The starting design was an 84-residue minibinder against an AMP-binding protein from Escherichia coli, possibly just one domain of it.

Target sequence: MQHEYALDAQDVVLQKTPCSFDVSVWEFFWPLMVGARLVMAPPEAHRDPQQLQQLIAQHRITTMHFVPSMLAAFVAALDDDAAVANCAALRQVFCSGEALSCELASRYQALVTAPLHN

Starting binder: SPNIVLLPGTRRFFIEEMRRVERMIVEMMRRGGGDQGILRELMRQVRRLRRELEDPNLSEDELRRIVYRVFRVMFRVARERRRQ

Modelled complex:
């Protein structure tokens, strides 16, 4: 539901393997309804922050979702200017499914200009 | 649909998803709570989609069209699951 208000036809959404069937139906359906592009991530890409950086740069990904534990790994991998530059297409990042600490949110905001939505 | 970008592993991912959906429909049928005619129709559609995905000669356009159909069938299965 929250993603519906933030997506438009200019967005490129990186779709991960979802953890539940009902969630995956909405994650597939909504981007296509609004005319956004849906990029289907390779299996297990969510566990490889360097692969995520490459996918973001190559496909100009604007929109991603993380659980906080995966966000922490992603942020930790933004360890030089090239890594940060690889994520320049990001326009919005959603975080849900676990408690998001203020410390992690601050670390994200220090490195990535795209708003983090909780 | 040109709005879906297919990366390596997409075909295998959807084959596995269709197997998962088949198991889900079997469970729903065993419960006896849903419309059994609709569930049998959905099972036929899911099995057909899985077999189409398993074709080694699919073009990229054919795969993209199958994936769109997969999405629509998954929506119908989710709706039937909620009715139980």
């Amino acid at each position: 539901m929250q993603h519906e208000y933030a997506l438009d036809a200019q967005d490129v959404v990186l779709q991960k393997t979802p953890c539940s069937f009902d969630v995956s139906v909405w994650e597939f359906f909504w981007p296509l309804m609004v005319g956004a592009r849906l990029v289907m991530a390779p299996p297990e890409a969510h566990r490889d922050p360097q692969q995520l950086q490459q996918l973001i740069a190559q496909h100009r990904i604007t929109t991603m979702h993380f659980v906080p534990s995966m966000l922490a790994a992603f942020v930790a991998a933004l360890d030089d200017d090239a890594a940060v530059a690889n994520c320049a297409a990001l326009r919005q990042v959603f975080c849900s499914g676990e408690a998001l600490s203020c410390e992690l949110a601050s670390r994200y905001q220090a490195l990535v200009t795209a708003p983090l939505h909780n | 649909s040109p709005n879906i970008v297919l990366l390596p592993g997409t075909r295998r991912f959807f084959i596995e998803e269709m197997r998962r959906v088949e198991r889900m429909i079997v469970e729903m049928m065993r419960r006896g709570g849903g419309d059994q005619g609709i569930l049998r129709e959905l099972m036929r559609q899911v099995r057909r989609l899985r077999r189409e995905l398993e074709d080694p000669n699919l073009s990229e356009d054919e795969l993209r069209r199958i994936v769109y159909r997969v999405f629509r069938v998954m929506f119908r299965v989710a709706r039937e699951r909620r009715r139980q």

The binder laid its first strand alongside a target strand, with N3 and V5 making backbone hydrogen bonds to target L38 and M40. Its first and third helices covered a hydrophobic patch including target F21, V25, F28, F29 and L32, and binder R81 formed a salt bridge with target D22. All structures and outcomes here were computed, so experiments might show something different. Each candidate was compared with the parent, meaning the best design up to that point.

## Candidate 1: F71→E

Binder F71, in the third helix, rested against target F28 and F29. According to the prediction, F71→E made the binder worse at holding the target. No reliable bound arrangement emerged, probably because a carboxylate is costly to bury against aromatic rings.

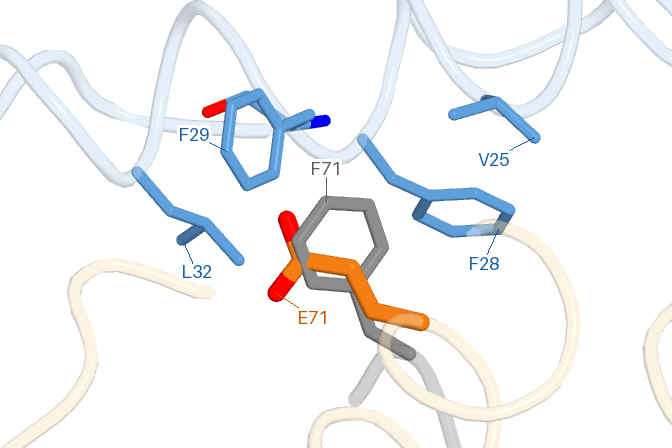
F71→E near target F28 and F29, with the old side chain gray, the new one orange and target residues blue. Here and below, any dashes link polar atoms that lie close in one sampled model; the text follows the consensus of the predictions, so the two can differ.

## Candidate 2: F71→L

This replacement swapped the same ring, lying on target F28 and F29, for leucine. The modelled interface was about as stable as before. Leucine reached both target rings, so a sizeable hydrophobic side chain apparently sufficed in this parent. The phenylalanine was kept.

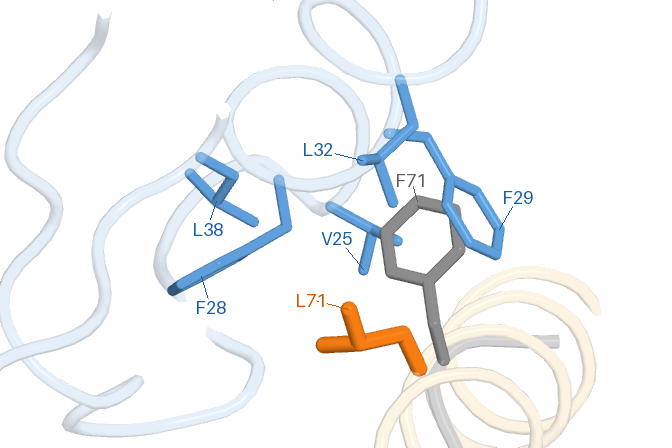
F71→L with target V25, F28, F29, L32 and L38.

## Candidate 3: I4→E

Binder I4, in the first strand, leaned on target L32. With I4→E in the binder, predicted affinity fell. The complex could not be modelled with confidence. Glutamate likely suited neither the greasy neighbour nor the strand, since it favors that conformation less than isoleucine does.

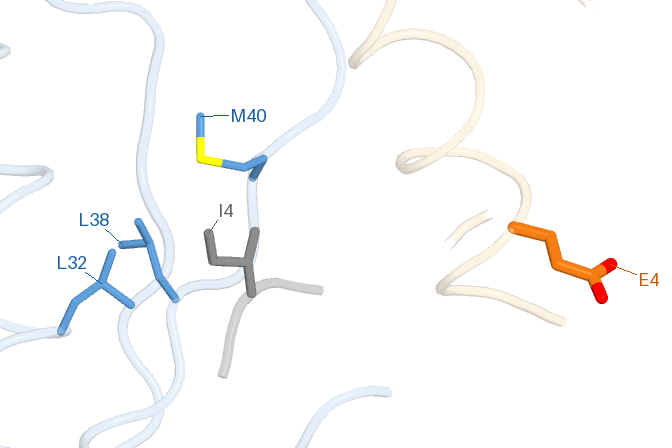
I4→E laid onto the parent's pose, with target L32, L38 and M40.

## Candidate 4: I4→T

Here the isoleucine touching target L32 became threonine, which is also beta-branched but smaller and polar. Predicted engagement of the target waned, and again there was no trustworthy pose. Threonine is comfortable in strands, so the two results together suggested that this position needed hydrophobic bulk.

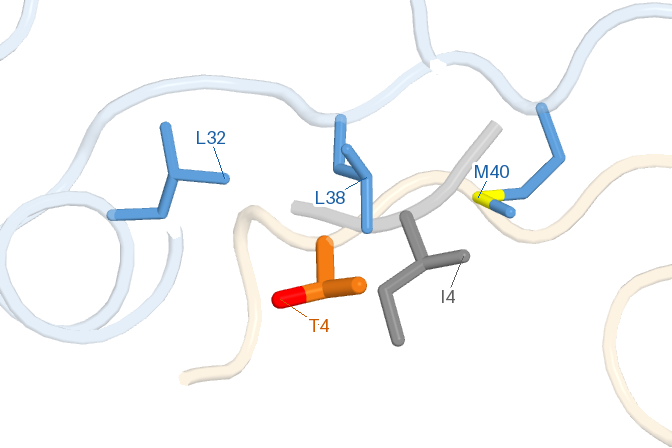
I4→T beside target L32, L38 and M40.

## Candidate 5: T10→W

Binder T10, in the first helix, only grazed target M40. The computed consequence of T10→W for complex formation was a gain, and this became the parent.

Tryptophan lay against target M40, A41 and P43 and hydrogen-bonded to the backbone at M40 and A41. Binder I4 and V67 also reached target F28, and V67 met target M40. The indole probably filled space that threonine had left empty, while offering a polar group to the exposed backbone.

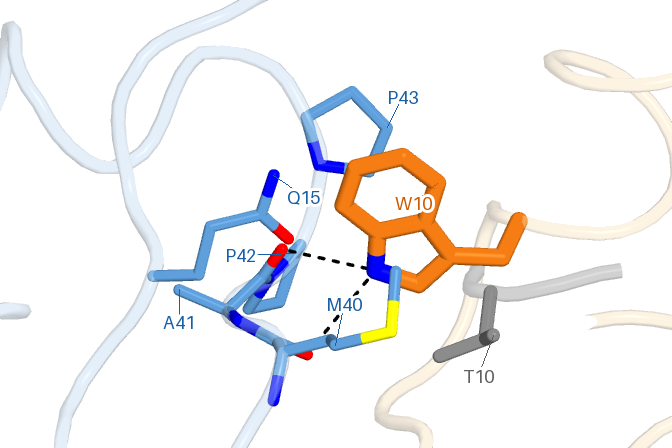
T10→W with target Q15, M40, A41, P42 and P43.

## Candidate 6: L7→F

In the new parent, strand residue L7 touched target V39, M40, A41 and P42 and made a backbone hydrogen bond to M40. The prediction placed L7→F level with the parent, so it was not adopted.

The ring contacted target T17, M40, P42 and P43. Binder N3 gained a hydrogen bond to target R37, but binder W10 lost its hold on target M40. The gains and losses may simply have cancelled.

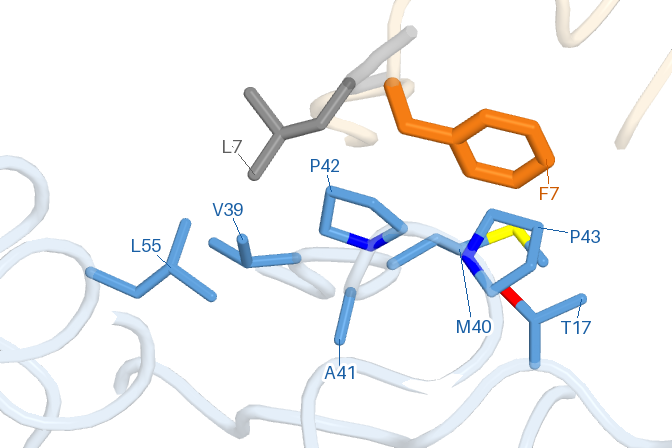
L7→F among target T17, V39, M40, A41, P42 and P43.

## Candidate 7: F13→M

Binder F13, a helical turn beyond W10, sat against target P43. F13→M was predicted to leave the binder worse at holding the target.

Methionine merely brushed target T17, M40, A41 and P43, and binder W10 again came away from target M40. A rigid ring probably fitted this loop surface, and supported the neighbouring tryptophan, better than a flexible chain could.

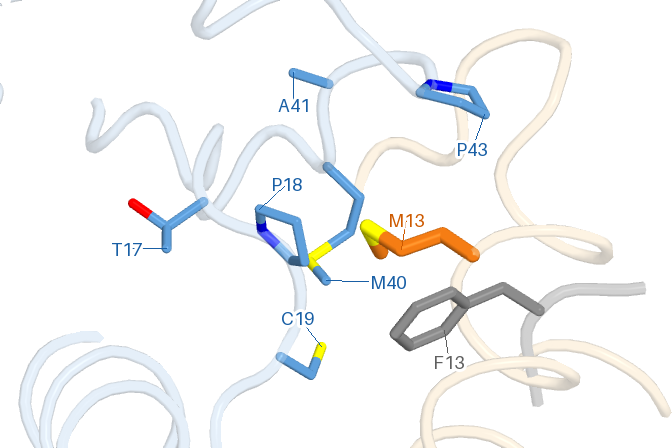
F13→M near target T17, M40, A41 and P43.

## Candidate 8: W10→S

Binder W10 covered target M40, A41 and P43 and bonded to the backbone there. After W10→S, the modelled interface was less stable.

Serine hardly reached target M40, and the backbone bond from binder L7 to that residue disappeared too. As with the original threonine, a small hydroxyl side chain seemed too short to span the gap.

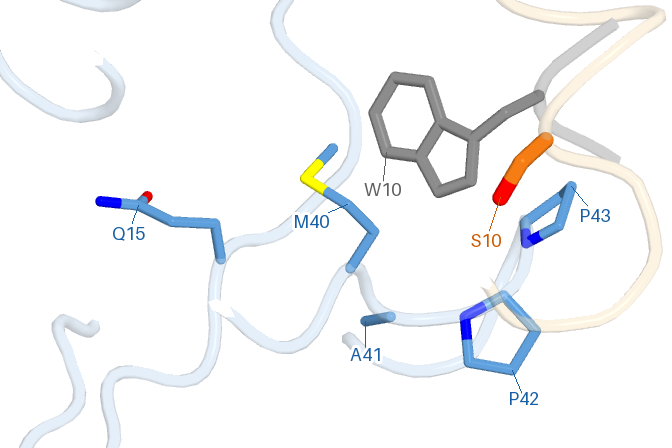
W10→S with target M40, A41, P42 and P43.

## Candidate 9: L7→Y

The parent still had L7 along target V39 through P42, with its backbone bonded to M40. When tyrosine went in, predicted affinity rose sharply, and L7→Y was carried forward alongside T10→W.

Y7 lay against target A41, P42 and L55 and hydrogen-bonded to target H59. Binder V5 also reached target H59, binder N3 bonded to target R37, and binder W10 traded target A41 and P43 for K16. Since phenylalanine had made no difference, the hydroxyl was the likely advantage, perhaps by anchoring the ring toward the target helix bearing L55 and H59.

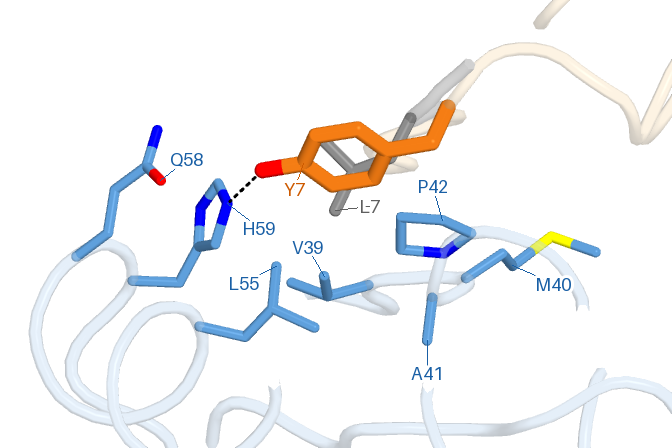
L7→Y with target A41, P42, L55 and H59.

## Candidate 10: Y7→Q

Glutamine replaced the tyrosine that touched target A41, P42 and L55 and bonded to H59. Computed engagement of the target dropped steeply.

Yet Q7 kept all those partners, including the hydrogen bond, so its own contacts did not explain the drop. Elsewhere, binder V5 lost target H59, and binder W10 lost target K16 and T17. My inference is that position 7 benefited from a rigid ring and a polar tip together, as neither alone matched tyrosine.

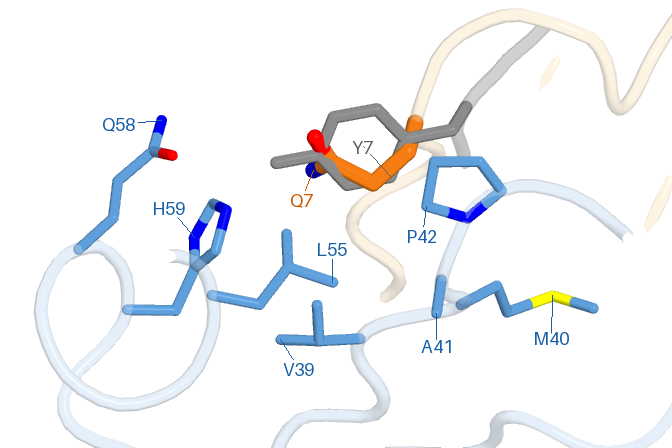
Y7→Q with target M40, A41, P42, L55 and H59.

## Candidate 11: E17→A

Binder E17, in the first helix, lay against target F21, with its negative charge close to that of target D22. For complex formation, E17→A meant a large predicted loss.

Alanine still touched target F21, but binder F14 lost that contact and binder N3 let go of target R37. Removing a like charge should ordinarily help, so the glutamate may have had a role in positioning the binder that local contacts did not reveal.

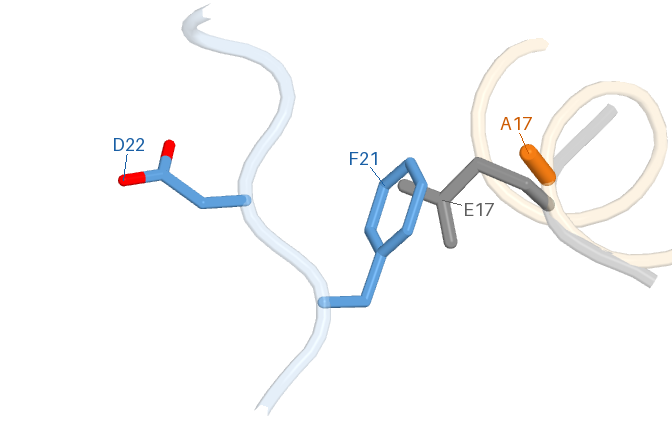
E17→A beside target F21 and D22.

## Candidate 12: F71→L

By now binder F71 sat in a pocket made of target F21, F28, F29, L32, L38 and M40. Tried on this parent, F71→L ranked below it in the prediction.

Leucine retained only target F28, and binder F13 and E17 slipped off target F21. The same replacement had been neutral in the starting design. The ring had since become more enclosed, which probably made its size matter more.

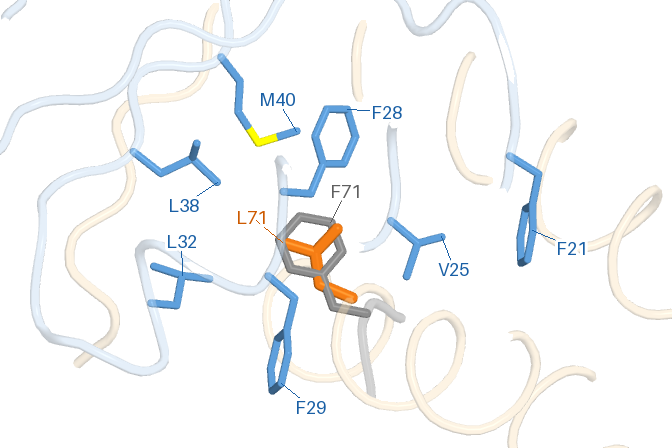
F71→L among target F21, F28, F29, L32, L38 and M40.

## Candidate 13: R20→V

Binder R20, in the first helix, formed a salt bridge with target D22. By the prediction, R20→V made the binder worse at holding the target.

Valine made no lasting contact with the target. Binder V21 and M24 picked up target F21, but this apparently did not make up for the missing charge pair. Valine is also a poorer helix former than arginine.

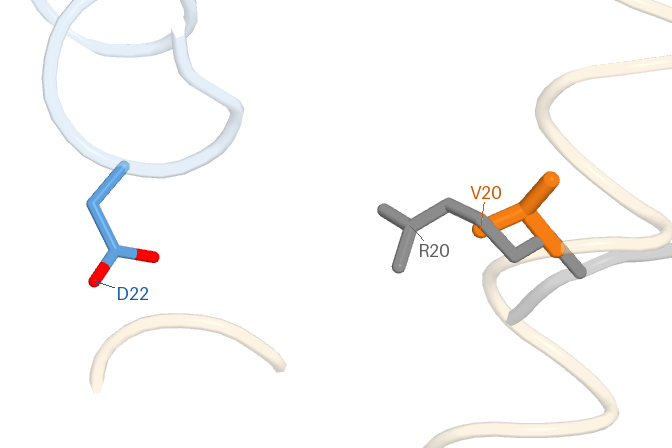
R20→V near target D22.

## Candidate 14: F14→I

Binder F14, also in the first helix, bridged target F21 and M40. The interface after F14→I was predicted to be much less stable.

Isoleucine only skimmed both residues. Binder I4 also lost target M40, and binder F71 lost target F29. The shorter, branched side chain likely left a hollow that loosened the surrounding packing, even though it was still hydrophobic.

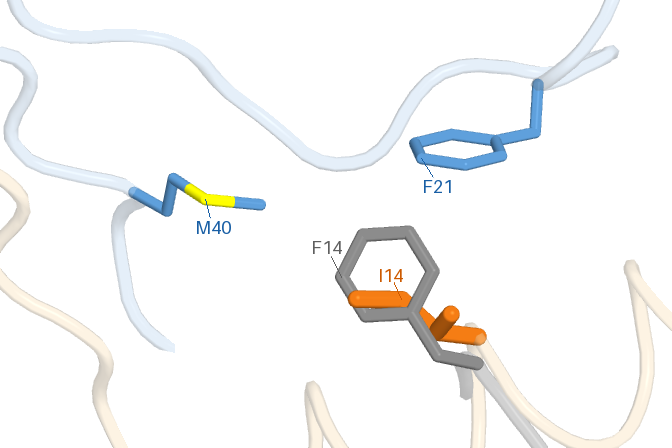
F14→I with target F21 and M40.

## Candidate 15: E17→R

This replacement reversed the charge of the glutamate lying on target F21 near D22. With arginine there, expected affinity fell a long way.

R17 kept target F21 and hydrogen-bonded to target S24, but made no salt bridge with target D22. As with alanine, binder N3 lost target R37. Glutamate might have been stabilizing its own arginine-rich helix, though the interface contacts could not establish that.

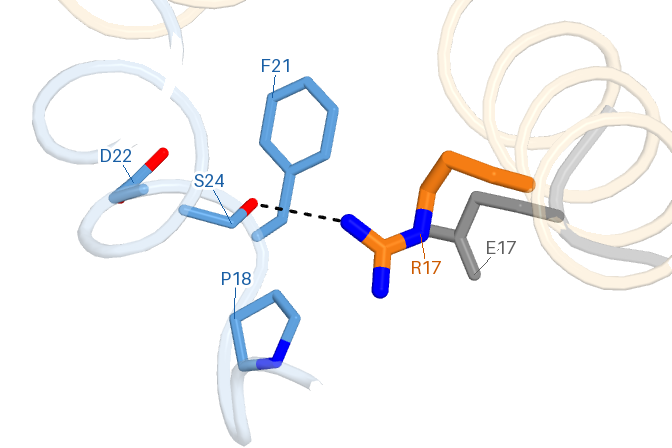
E17→R with target P18, F21, D22 and S24.

## Candidate 16: A78→I

Binder A78, in the third helix, made only glancing contact with target D22. Predicted engagement by the A78→I variant stayed about the same, and the parent was retained.

Isoleucine reached target D22 and V25, while the bond between binder N3 and target R37 was lost. There seemed to be room here, but extra hydrophobic surface beside a charged residue brought little return.

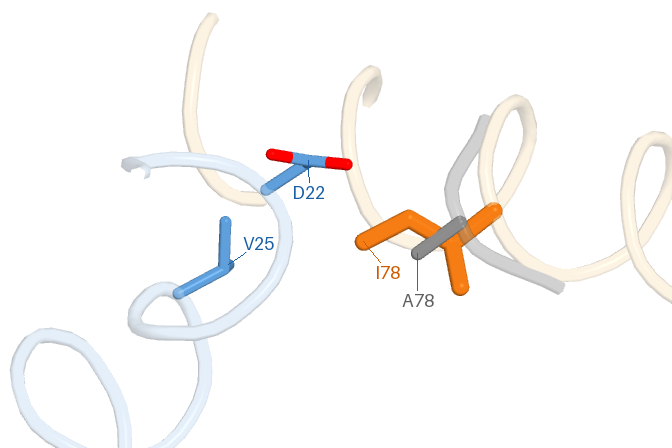
A78→I beside target D22 and V25.

## Candidate 17: F71→M

Methionine took the place of the ring enclosed by target F21, F28, F29, L32, L38 and M40. The modelled effect on complex formation was a loss.

M71 reached target F28, L38 and M40 but missed F21, F29 and L32. It presumably had the length for this pocket without the breadth to touch all its walls.

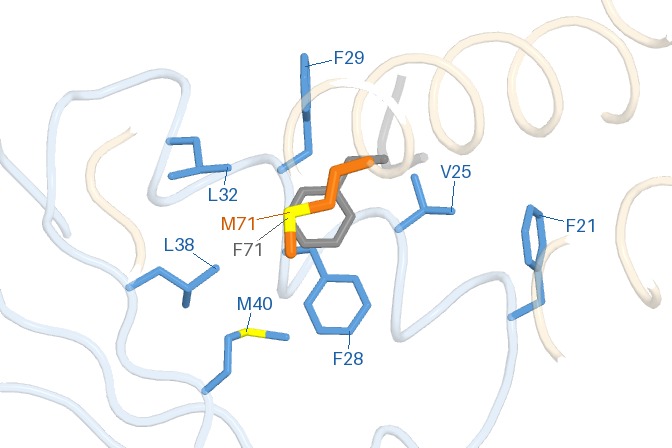
F71→M among target F21, F28, F29, L32, L38 and M40.

## Candidate 18: F75→M

Binder F75, one turn along from F71, touched target W26. The prediction put F75→M above the parent, and it was carried forward.

Methionine kept target W26 and added V25 and F29, with no other contact changes noted. A flexible chain could probably settle between these helix residues where the stiff ring had met just one side.

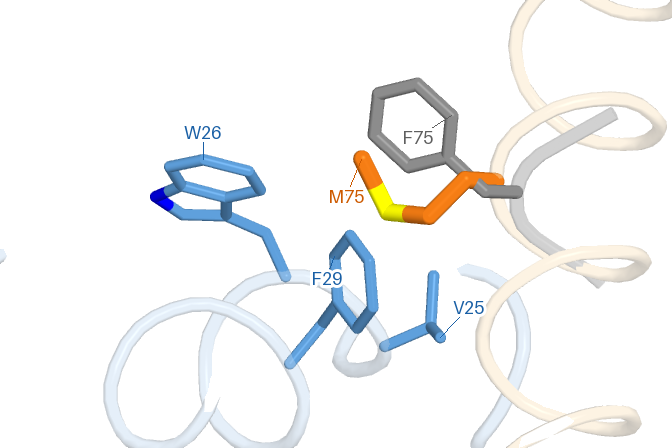
F75→M with target V25, W26 and F29.

## Candidate 19: F71→I

In this parent, binder F71 still contacted target F21, F28, F29, L32, L38 and M40. F71→I was predicted to make the binder far worse at holding the target.

Isoleucine reached only target F28 and F29, and binder Y68 and R72 both lost target F29. Like leucine and methionine, it apparently underfilled the pocket, and its beta branch may also have sat awkwardly in the helix.

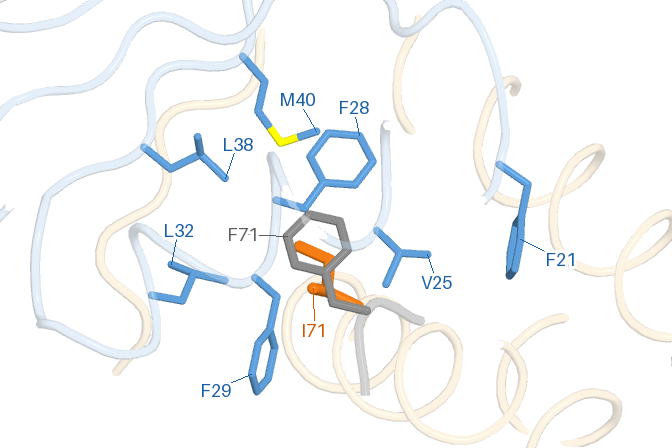
F71→I among target F21, F28, F29, L32, L38 and M40.

## The best design and what the target wanted

The best design was candidate 18, carrying L7→Y + T10→W + F75→M. It was predicted to bind far better than the start, with a confidently modelled interface.

Final binder: SPNIVLYPGWRRFFIEEMRRVERMIVEMMRRGGGDQGILRELMRQVRRLRRELEDPNLSEDELRRIVYRVFRVMMRVARERRRQ

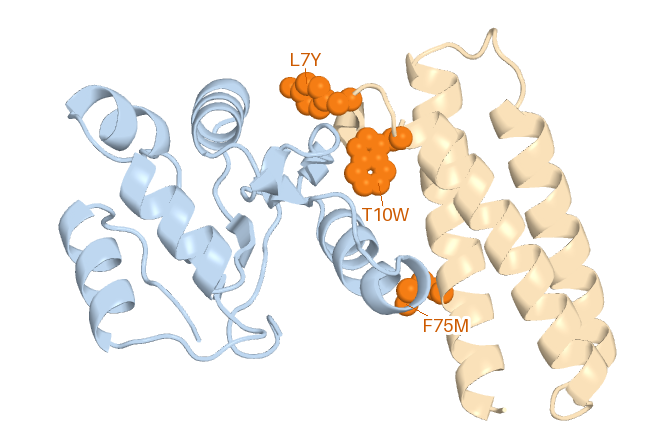
The final complex, with the target pale blue, the binder pale orange and side chains that differ from the start as orange spheres.

The predictions favored a binder strand paired with target L38 and M40, with hydrophobic I4 against target L32. Nearby, they favored large rings bearing polar groups: binder Y7 reaching target H59, and binder W10 bonding to the backbone at target M40 and A41. Phenylalanines at binder positions 13, 14 and 71 covered the surface around target F21, while flexible methionine at 75 suited target V25, W26 and F29. Near target D22, they favored keeping binder E17, despite its like charge, and R20, although the final model showed the salt bridge coming from binder R81.

The things to avoid, by these predictions, were polar side chains at binder position 4, an acid at 71, small residues at 10, and giving up the rings at 7, 13, 14 or 71 once the interface had closed around them. Added bulk at 78 offered no predicted benefit.